User: The target is a terminase from Alphaproteobacteria.

Target sequence: MNILEACQHPKIFAPWFRKPETYRAWHAFLGAMFGLPMTDEQLELYQHHTGRKEAPTEAQREAWMVIGRRGGKSFHMALIAVYLACFFDYRRYLAPGERATVLVIATDRRQARVILRYVRAMLDNIDVLKAMVQRDTADSYDLDNSTTIEVGTASFRSTRGYTYAAVLCDELAFWRTDDAAEPDYAILDAIRPGMASIPTSMLLCASSPHARRGALWDSFKRYWGKDDAPLVWKATTRK

Starting minibinder: MEETFKFQLEVAKSNGDDDLYEEIKEVWGMVIAMEGSKKMKRKKTQSLLDQLDIAKFMNNPKHISKLLRMLKKELEQ

The two are predicted to dock like this:
Amino acid sequence: MNILEACQHPKIFAPWFRKPETYRAWHAFLGAMFGLPMTDEQLELYQHHTGRKEAPTEAQREAWMVIGRRGGKSFHMALIAVYLACFFDYRRYLAPGERATVLVIATDRRQARVILRYVRAMLDNIDVLKAMVQRDTADSYDLDNSTTIEVGTASFRSTRGYTYAAVLCDELAFWRTDDAAEPDYAILDAIRPGMASIPTSMLLCASSPHARRGALWDSFKRYWGKDDAPLVWKATTRK
Amino acid sequence: MEETFKFQLEVAKSNGDDDLYEEIKEVWGMVIAMEGSKKMKRKKTQSLLDQLDIAKFMNNPKHISKLLRMLKKELEQ
Repeated sequence: MNILEACQHPKIFAPWFRKPETYRAWHAFLGAMFGLPMTDEQLELYQHHTGRKEAPTEAQREAWMVIGRRGGKSFHMALIAVYLACFFDYRRYLAPGERATVLVIATDRRQARVILRYVRAMLDNIDVLKAMVQRDTADSYDLDNSTTIEVGTASFRSTRGYTYAAVLCDELAFWRTDDAAEPDYAILDAIRPGMASIPTSMLLCASSPHARRGALWDSFKRYWGKDDAPLVWKATTRK
Repeated sequence: MEETFKFQLEVAKSNGDDDLYEEIKEVWGMVIAMEGSKKMKRKKTQSLLDQLDIAKFMNNPKHISKLLRMLKKELEQ
């Protein structure tokens, strides 16, 4: 079951989507990120938002979203995290006793709580997913498939010992630390080694624009409109 | 429903998971024997069958075994 089928399934994510105008662009993005067949409408949205002609036919390993304010980002980040943790089997890439981690990195504890509240709501209200939960903490869920969903903050510096199935970076253009001139790059450099063990691992970085510098800006400049590069998706306040 | 149990049975066989294979057969036999019964019409029974159908996309034998045990318990009440 692909992510768009899960979004349309009445016993999975369909009840979470009420107004098509609020999620239509997001579903086109998910179709591109996962290399899924697209409708003509979705292809139009893809071409508009990426400056690219041909949609991907394979799942992407890295995607960058320049997305405006109130774009439903926190909700969709949580949905992607839940999907990647619950619908994939990472066990063949894990040492005995090792867990795969789907990590969401928020700007601060308040944003982390917003994302975690969506994750909790999905796991509590979707019967098949609720049955998968073994343990929960203030900021994580251990599932019965050797996978953990964790929501952390941009002040998180050490990722040693973790194996990442996915890393979802929220508002990385606004990440700050007292210790680093380039906190976005410092954190990305810390997480990338943990992604190497799982060849299907995904990096999604989404942010509103902030400055003409940093990982979001550099990736936009480098990859925009290039079919064979990491996916770059731009959504302004006019969708 | 029959497609769900057939799928799970084929996966268990291909994985060499004899214990899960026999558990699937047992519970599928119970579901067939109780077709049309009051127990099969319960919302909880139908929810567990829906969960078992969705779980075929997750490749999680521990989760399948858990769902089968819950379904067996529901049908035995």

Advisor: All structures and binding effects here are computed, and none is measured.

User: What does Phe7Lys do to the binder?

Advisor: Predicted affinity is higher. Neither side chain at this first-helix position keeps contact with the target, so the contacts don't explain the gain. This variant becomes the parent sequence, the best so far and the basis for comparison.

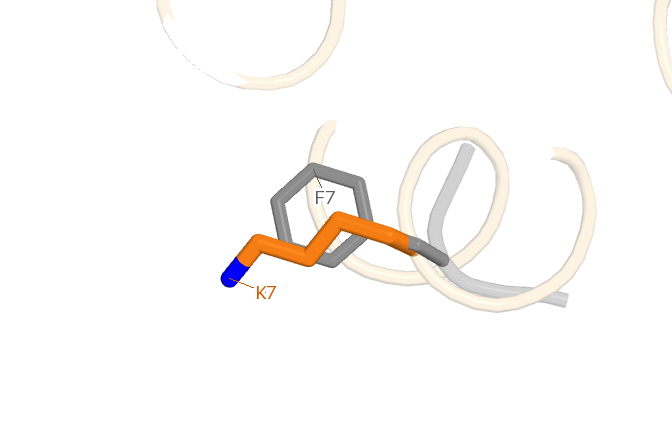
Phe7Lys, with the old side chain gray and the new one orange; target residues, blue in close-ups, are too distant to appear. Each close-up shows one of several predicted models, with close polar atoms joined by dashes; only those that persist from model to model count as bonds in the text.

User: What about Ser47Tyr with His63Asn?

Advisor: The modelled interaction gets much weaker, and the binder can't be placed reliably. In the parent, Ser47 in helix 3 hydrogen-bonds to target Asp127. His63 in helix 4 lies against target Ala131 and Met132 and hydrogen-bonds to Asp144 and the Val128 backbone. Either substitution could be responsible.

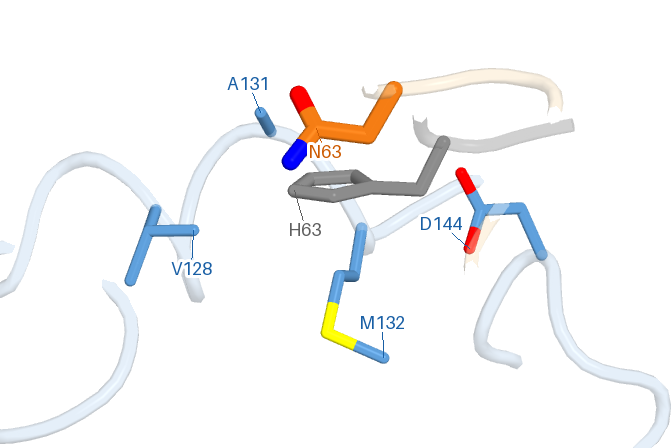
His63Asn with target Val128, Ala131, Met132 and Asp144.

User: And Gln51Glu?

Advisor: It is predicted to impair binding severely. Gln51, in helix 3, rests against target Asp127 and Val128, whereas the variant has no dependable binding position. Glutamate is similar in shape, so its negative charge beside Asp127 is the likely problem.

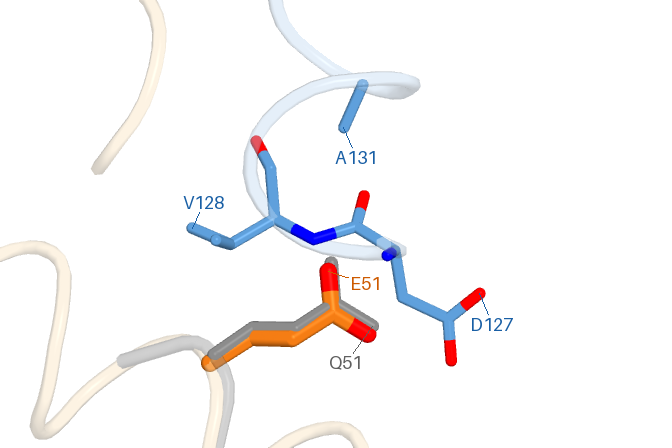
Gln51Glu with target Asp127, Val128 and Ala131.

User: How does Gln51Tyr with Asn59Tyr fare?

Advisor: Predicted affinity is far lower. The binder shifts, and Tyr51 meets target Lys11 and hydrogen-bonds to Asp127 but leaves Val128. In the binder's loop, Tyr59 loses the hydrogen bonds Asn59 makes to target Asp89 and, through backbone, Arg91. Binder Ile54 also parts from target Phe87, and binder Asn60 loses its bond to Asp144. New contacts around Lys11 apparently don't compensate.

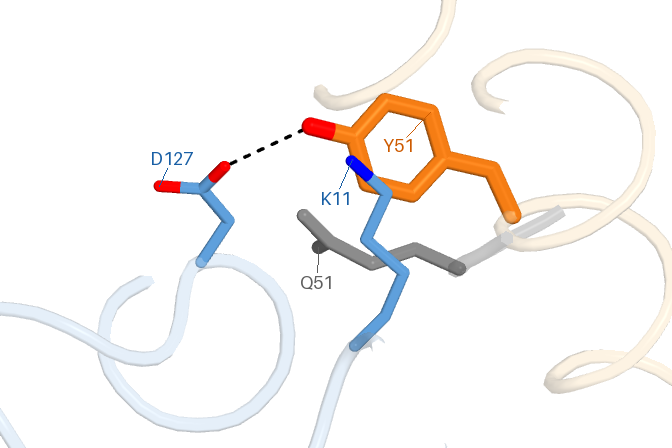
Gln51Tyr with target Lys11 and Asp127, the old binder overlaid on the new pose.

User: What happens with Asn60Trp?

Advisor: The modelled interaction gets much weaker. Asn60, in the loop, hydrogen-bonds to target Asp144 and sits against Asn145. With tryptophan the binding arrangement is uncertain, perhaps because the large ring can't fit this polar spot.

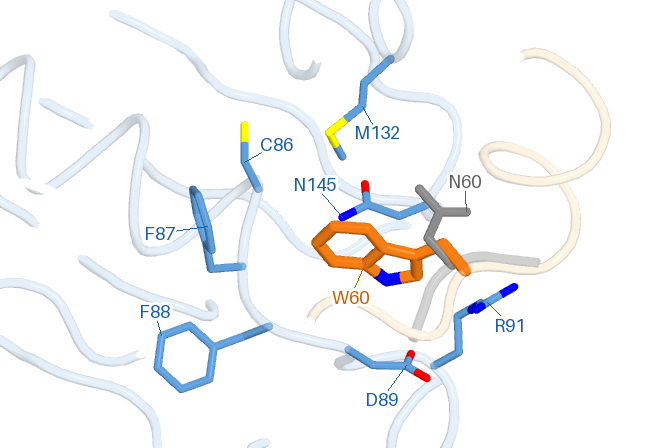
Asn60Trp with target Cys86, Phe87, Phe88, Asp89, Arg91, Met132 and Asn145.

User: And Lys62Tyr?

Advisor: Predicted affinity is essentially unchanged. Lys62, in helix 4, only grazes target Gln134 and Asp144. Tyrosine settles against Asp144, and binder Lys66 gains a salt bridge to it, without net benefit. The parent keeps Lys62.

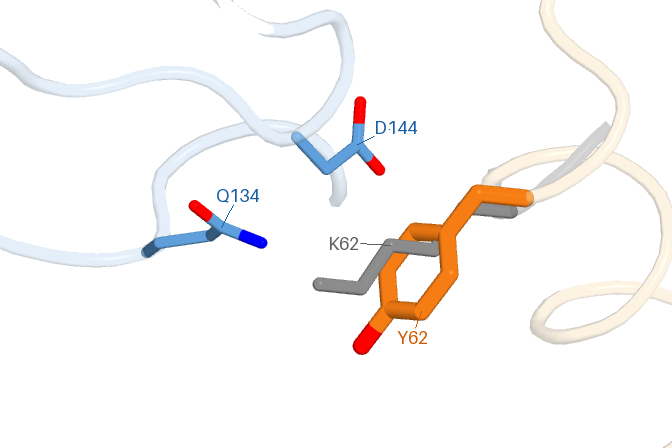
Lys62Tyr with target Gln134 and Asp144.

User: What does Lys66Glu do?

Advisor: It is predicted to impair binding. Lys66, in helix 4, hydrogen-bonds to the backbone of target Ala131, while glutamate makes no lasting contact. Lysine can donate a hydrogen bond to a backbone carbonyl and glutamate can't, which probably explains the loss.

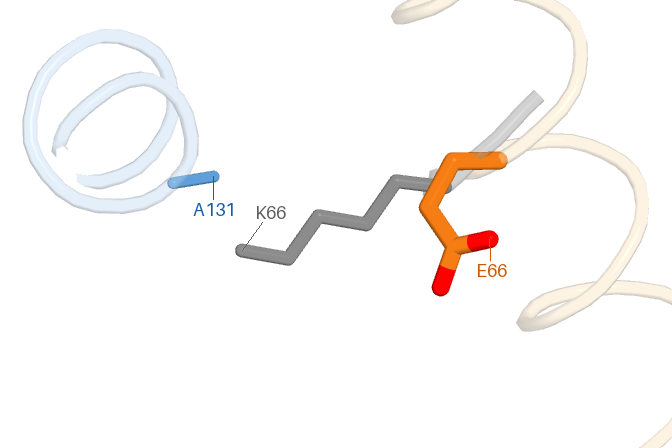
Lys66Glu with target Ala131.

User: What about Ile54Leu with Lys66Tyr?

Advisor: Predicted affinity is lower. Ile54, in helix 3, nestles among target His9, Lys11, Ile12, Phe87 and Val128; the differently branched leucine misses Lys11 and Phe87. Tyr66 merely brushes target Ala131, giving up the hydrogen bond. Both losses may contribute.

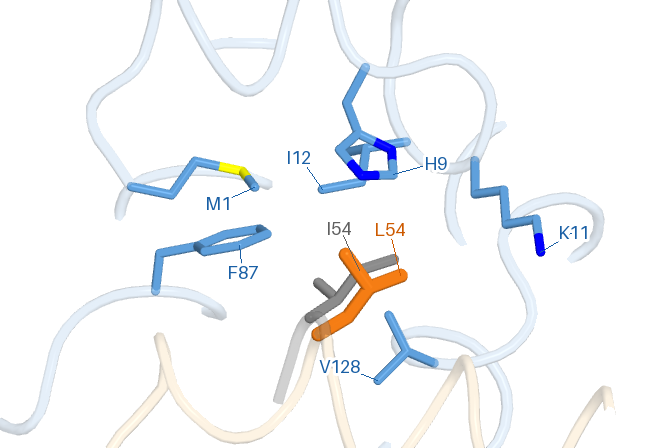
Ile54Leu with target Met1, His9, Lys11, Ile12, Phe87 and Val128.

User: And Ser47Asn?

Advisor: The modelled interaction stays about the same. Asparagine hydrogen-bonds to target Asp127 just as serine does, so these small polar side chains seem interchangeable. The parent keeps Ser47.

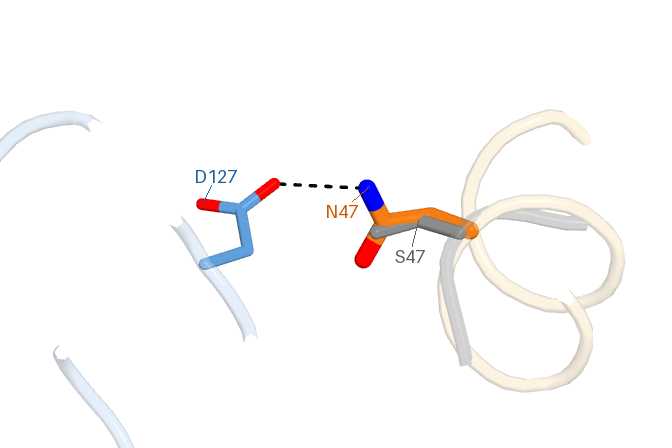
Ser47Asn with target Asp127.

User: How does Gln51Val fare?

Advisor: Predicted affinity is much lower. Valine still touches target Asp127 and Val128, but binder Ile54 loses target Phe87. A short, branched side chain may seat the helix less well.

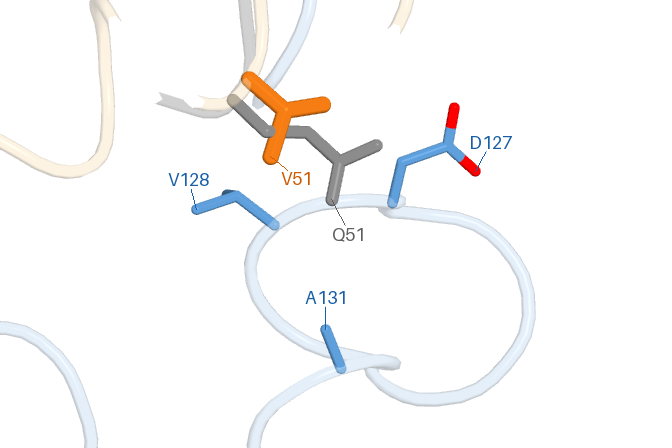
Gln51Val with target Asp127, Val128 and Ala131.

User: What about Gln51Tyr with Lys62Leu?

Advisor: The pair is predicted to impair binding greatly, leaving no trustworthy placement on the target. Lys62 makes little contact and tolerates tyrosine, while both Tyr51 variants do badly. That suggests the ring fits poorly beside target Asp127 and Val128, though Tyr51 isn't tested alone.

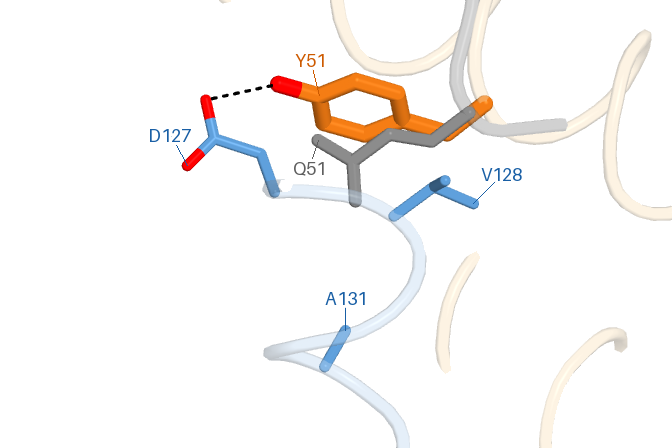
Gln51Tyr with target Asp127, Val128 and Ala131.

User: And Asn59Pro?

Advisor: The modelled interaction gets weaker. Proline lies against target Phe88 and Asp89 and keeps the backbone bond to Arg91, but can't hydrogen-bond to Asp89. Binder Met58 gains target Cys86, while Ile54 loses Phe87. The missing bond and a stiffer loop are plausible causes.

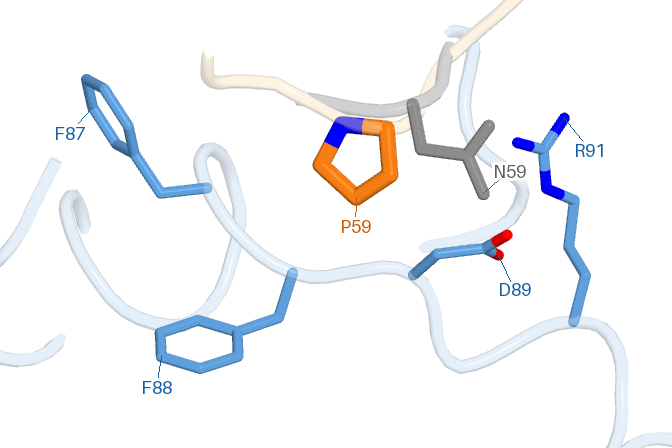
Asn59Pro with target Phe87, Phe88, Asp89 and Arg91.

User: What happens with Ile24Val and Ser47Lys?

Advisor: Together they are predicted to improve binding. Position 24, in helix 2, has no persistent target contact with either side chain. Lys47 only skims target Asp127, losing serine's hydrogen bond, though the opposite charges may attract. Binder Asn15 gains a hydrogen bond to target Arg91, and binder His63 loses its bond to Asp144. Neither substitution can be credited alone, and both join the parent sequence.

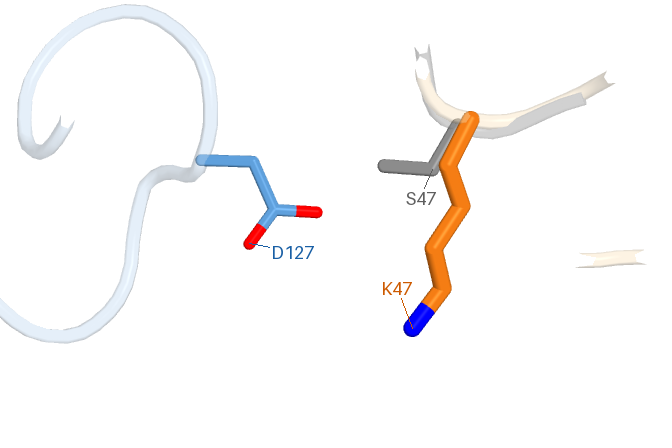
Ser47Lys with target Asp127.

User: And Ser65Lys?

Advisor: Predicted affinity hardly moves. Neither residue at this helix 4 position engages the target. Binder His63 regains its bond to target Asp144 but eases away from Val128. Ser65 stays.

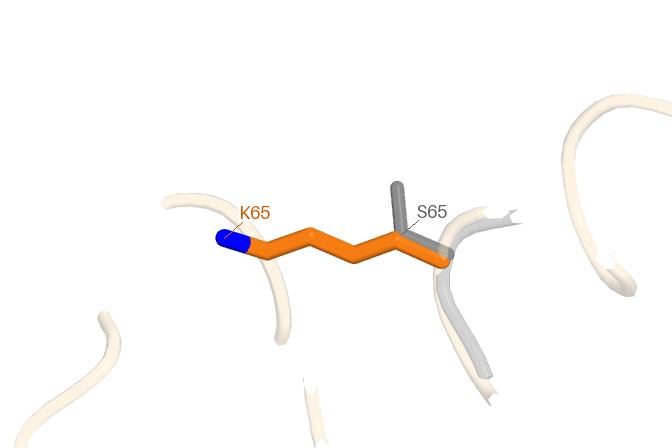
Ser65Lys, with no target residue near enough to draw.

User: What does Gln51Glu do in this parent?

Advisor: Again, the modelled interaction gets far weaker. Glu51 keeps glutamine's contacts with target Asp127 and Val128, but puts like charges close together. Binder Lys47 now leans on Asp127 and His63 bonds to target Asp144, yet the repulsion appears to dominate.

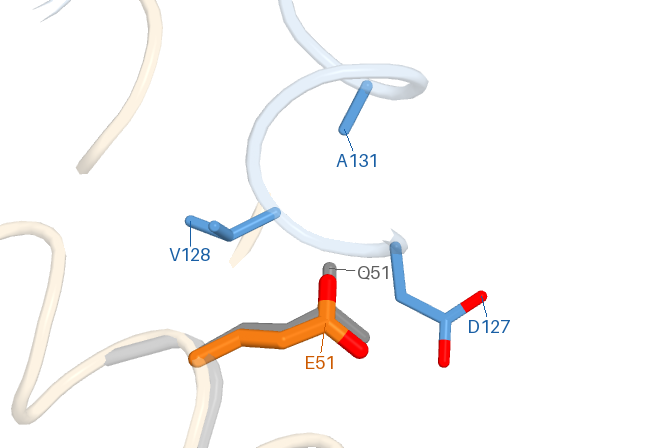
Gln51Glu with target Asp127, Val128 and Ala131.

User: What about Phe57Arg with Asn60Phe?

Advisor: Predicted affinity is far lower, and the binder's position becomes uncertain. In the parent, Phe57 in helix 3 covers target Met1, a hydrophobic contact that arginine probably suits less. Phe60 can't make asparagine's hydrogen bond to target Asp144. This echoes Asn60Trp, but either substitution could contribute.

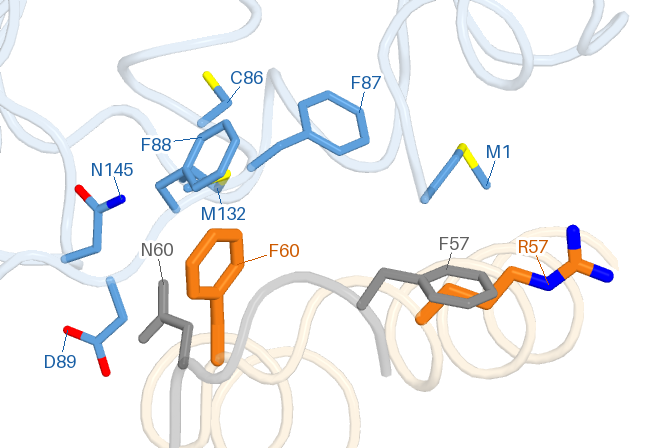
Asn60Phe and Phe57Arg with target Met1, Cys86, Phe87, Phe88, Asp89, Met132 and Asn145.

User: And Lys62Asn?

Advisor: The modelled interaction is about as strong as before. Where lysine scarcely reaches target Asp144, asparagine sits against it and hydrogen-bonds to its backbone. As with tyrosine, added contact here brings no clear gain, so Lys62 remains.

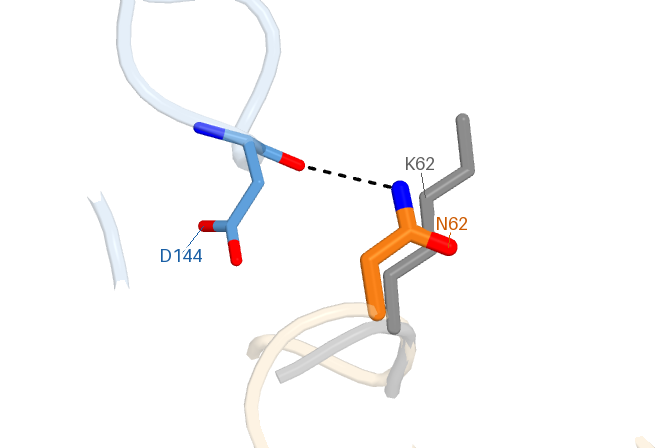
Lys62Asn with target Asp144.

User: How does Gln51Met fare?

Advisor: Predicted affinity is higher. Methionine touches target Asp127 and Val128 as glutamine does. Binder Lys47 also settles against Asp127, Ile54 against target Lys11, and His63 regains its bond to Asp144. Methionine is long, unbranched and uncharged like glutamine, but more hydrophobic, which probably suits Val128. It enters the parent sequence.

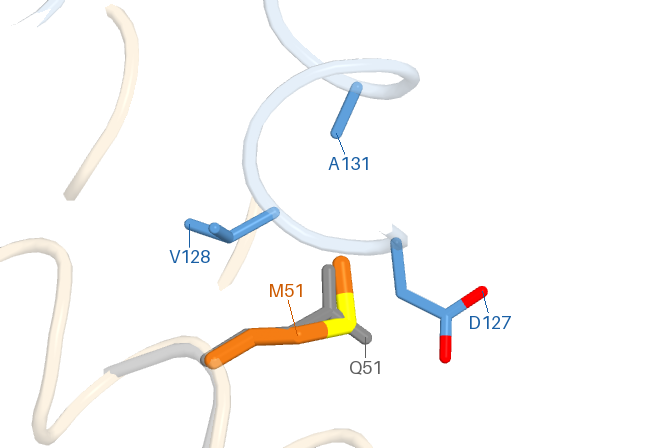
Gln51Met with target Asp127, Val128 and Ala131.

User: Which design is best overall?

Advisor: The one carrying Phe7Lys, Ile24Val, Ser47Lys and Gln51Met. Its predicted affinity is much higher than the starting binder's, and its interface is modelled with confidence.

Final sequence: MEETFKKQLEVAKSNGDDDLYEEVKEVWGMVIAMEGSKKMKRKKTQKLLDMLDIAKFMNNPKHISKLLRMLKKELEQ

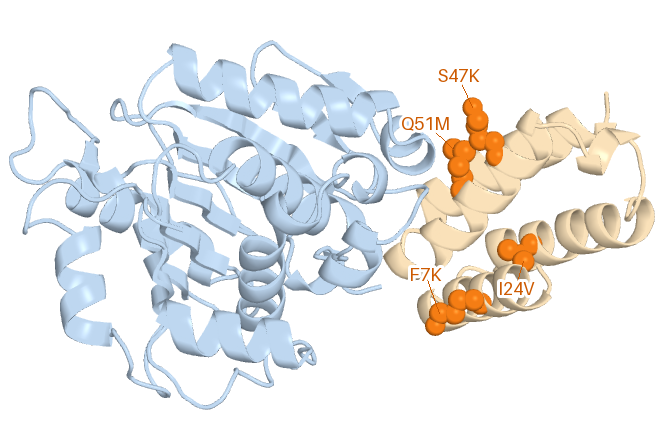
The final complex, with the target pale blue, the binder pale orange and side chains that differ from the start as orange spheres.

User: What does this target want from a binder?

Advisor: The predictions favor a hydrophobic center. Binder Ile54 fits among target His9, Lys11, Ile12, Phe87 and Val128, Met58 meets Phe87, Val128 and Met132, and Phe57 covers Met1. Position 51 does best with a long, flexible, uncharged side chain, especially methionine.

Around that center, they favor hydrogen-bond partners: binder Asn59 for target Asp89 and Arg91, Asn60 for Asp144, His63 for Asp144 and the Val128 backbone, and Lys66 for the Ala131 backbone. In the final model, binder Lys47 forms a salt bridge with target Asp127, and binder Asn15 bonds to Arg91. Binder positions 62 and 65 appear tolerant, and Lys7 helps for reasons the contacts don't reveal.

The predictions argue against glutamate at 51 or 66, valine at 51, proline at 59 and tryptophan at 60. Tyrosine at 47, 51, 59 or 66, Leu54, Arg57, Phe60 and Asn63 are also suspect, though each appears only alongside another substitution.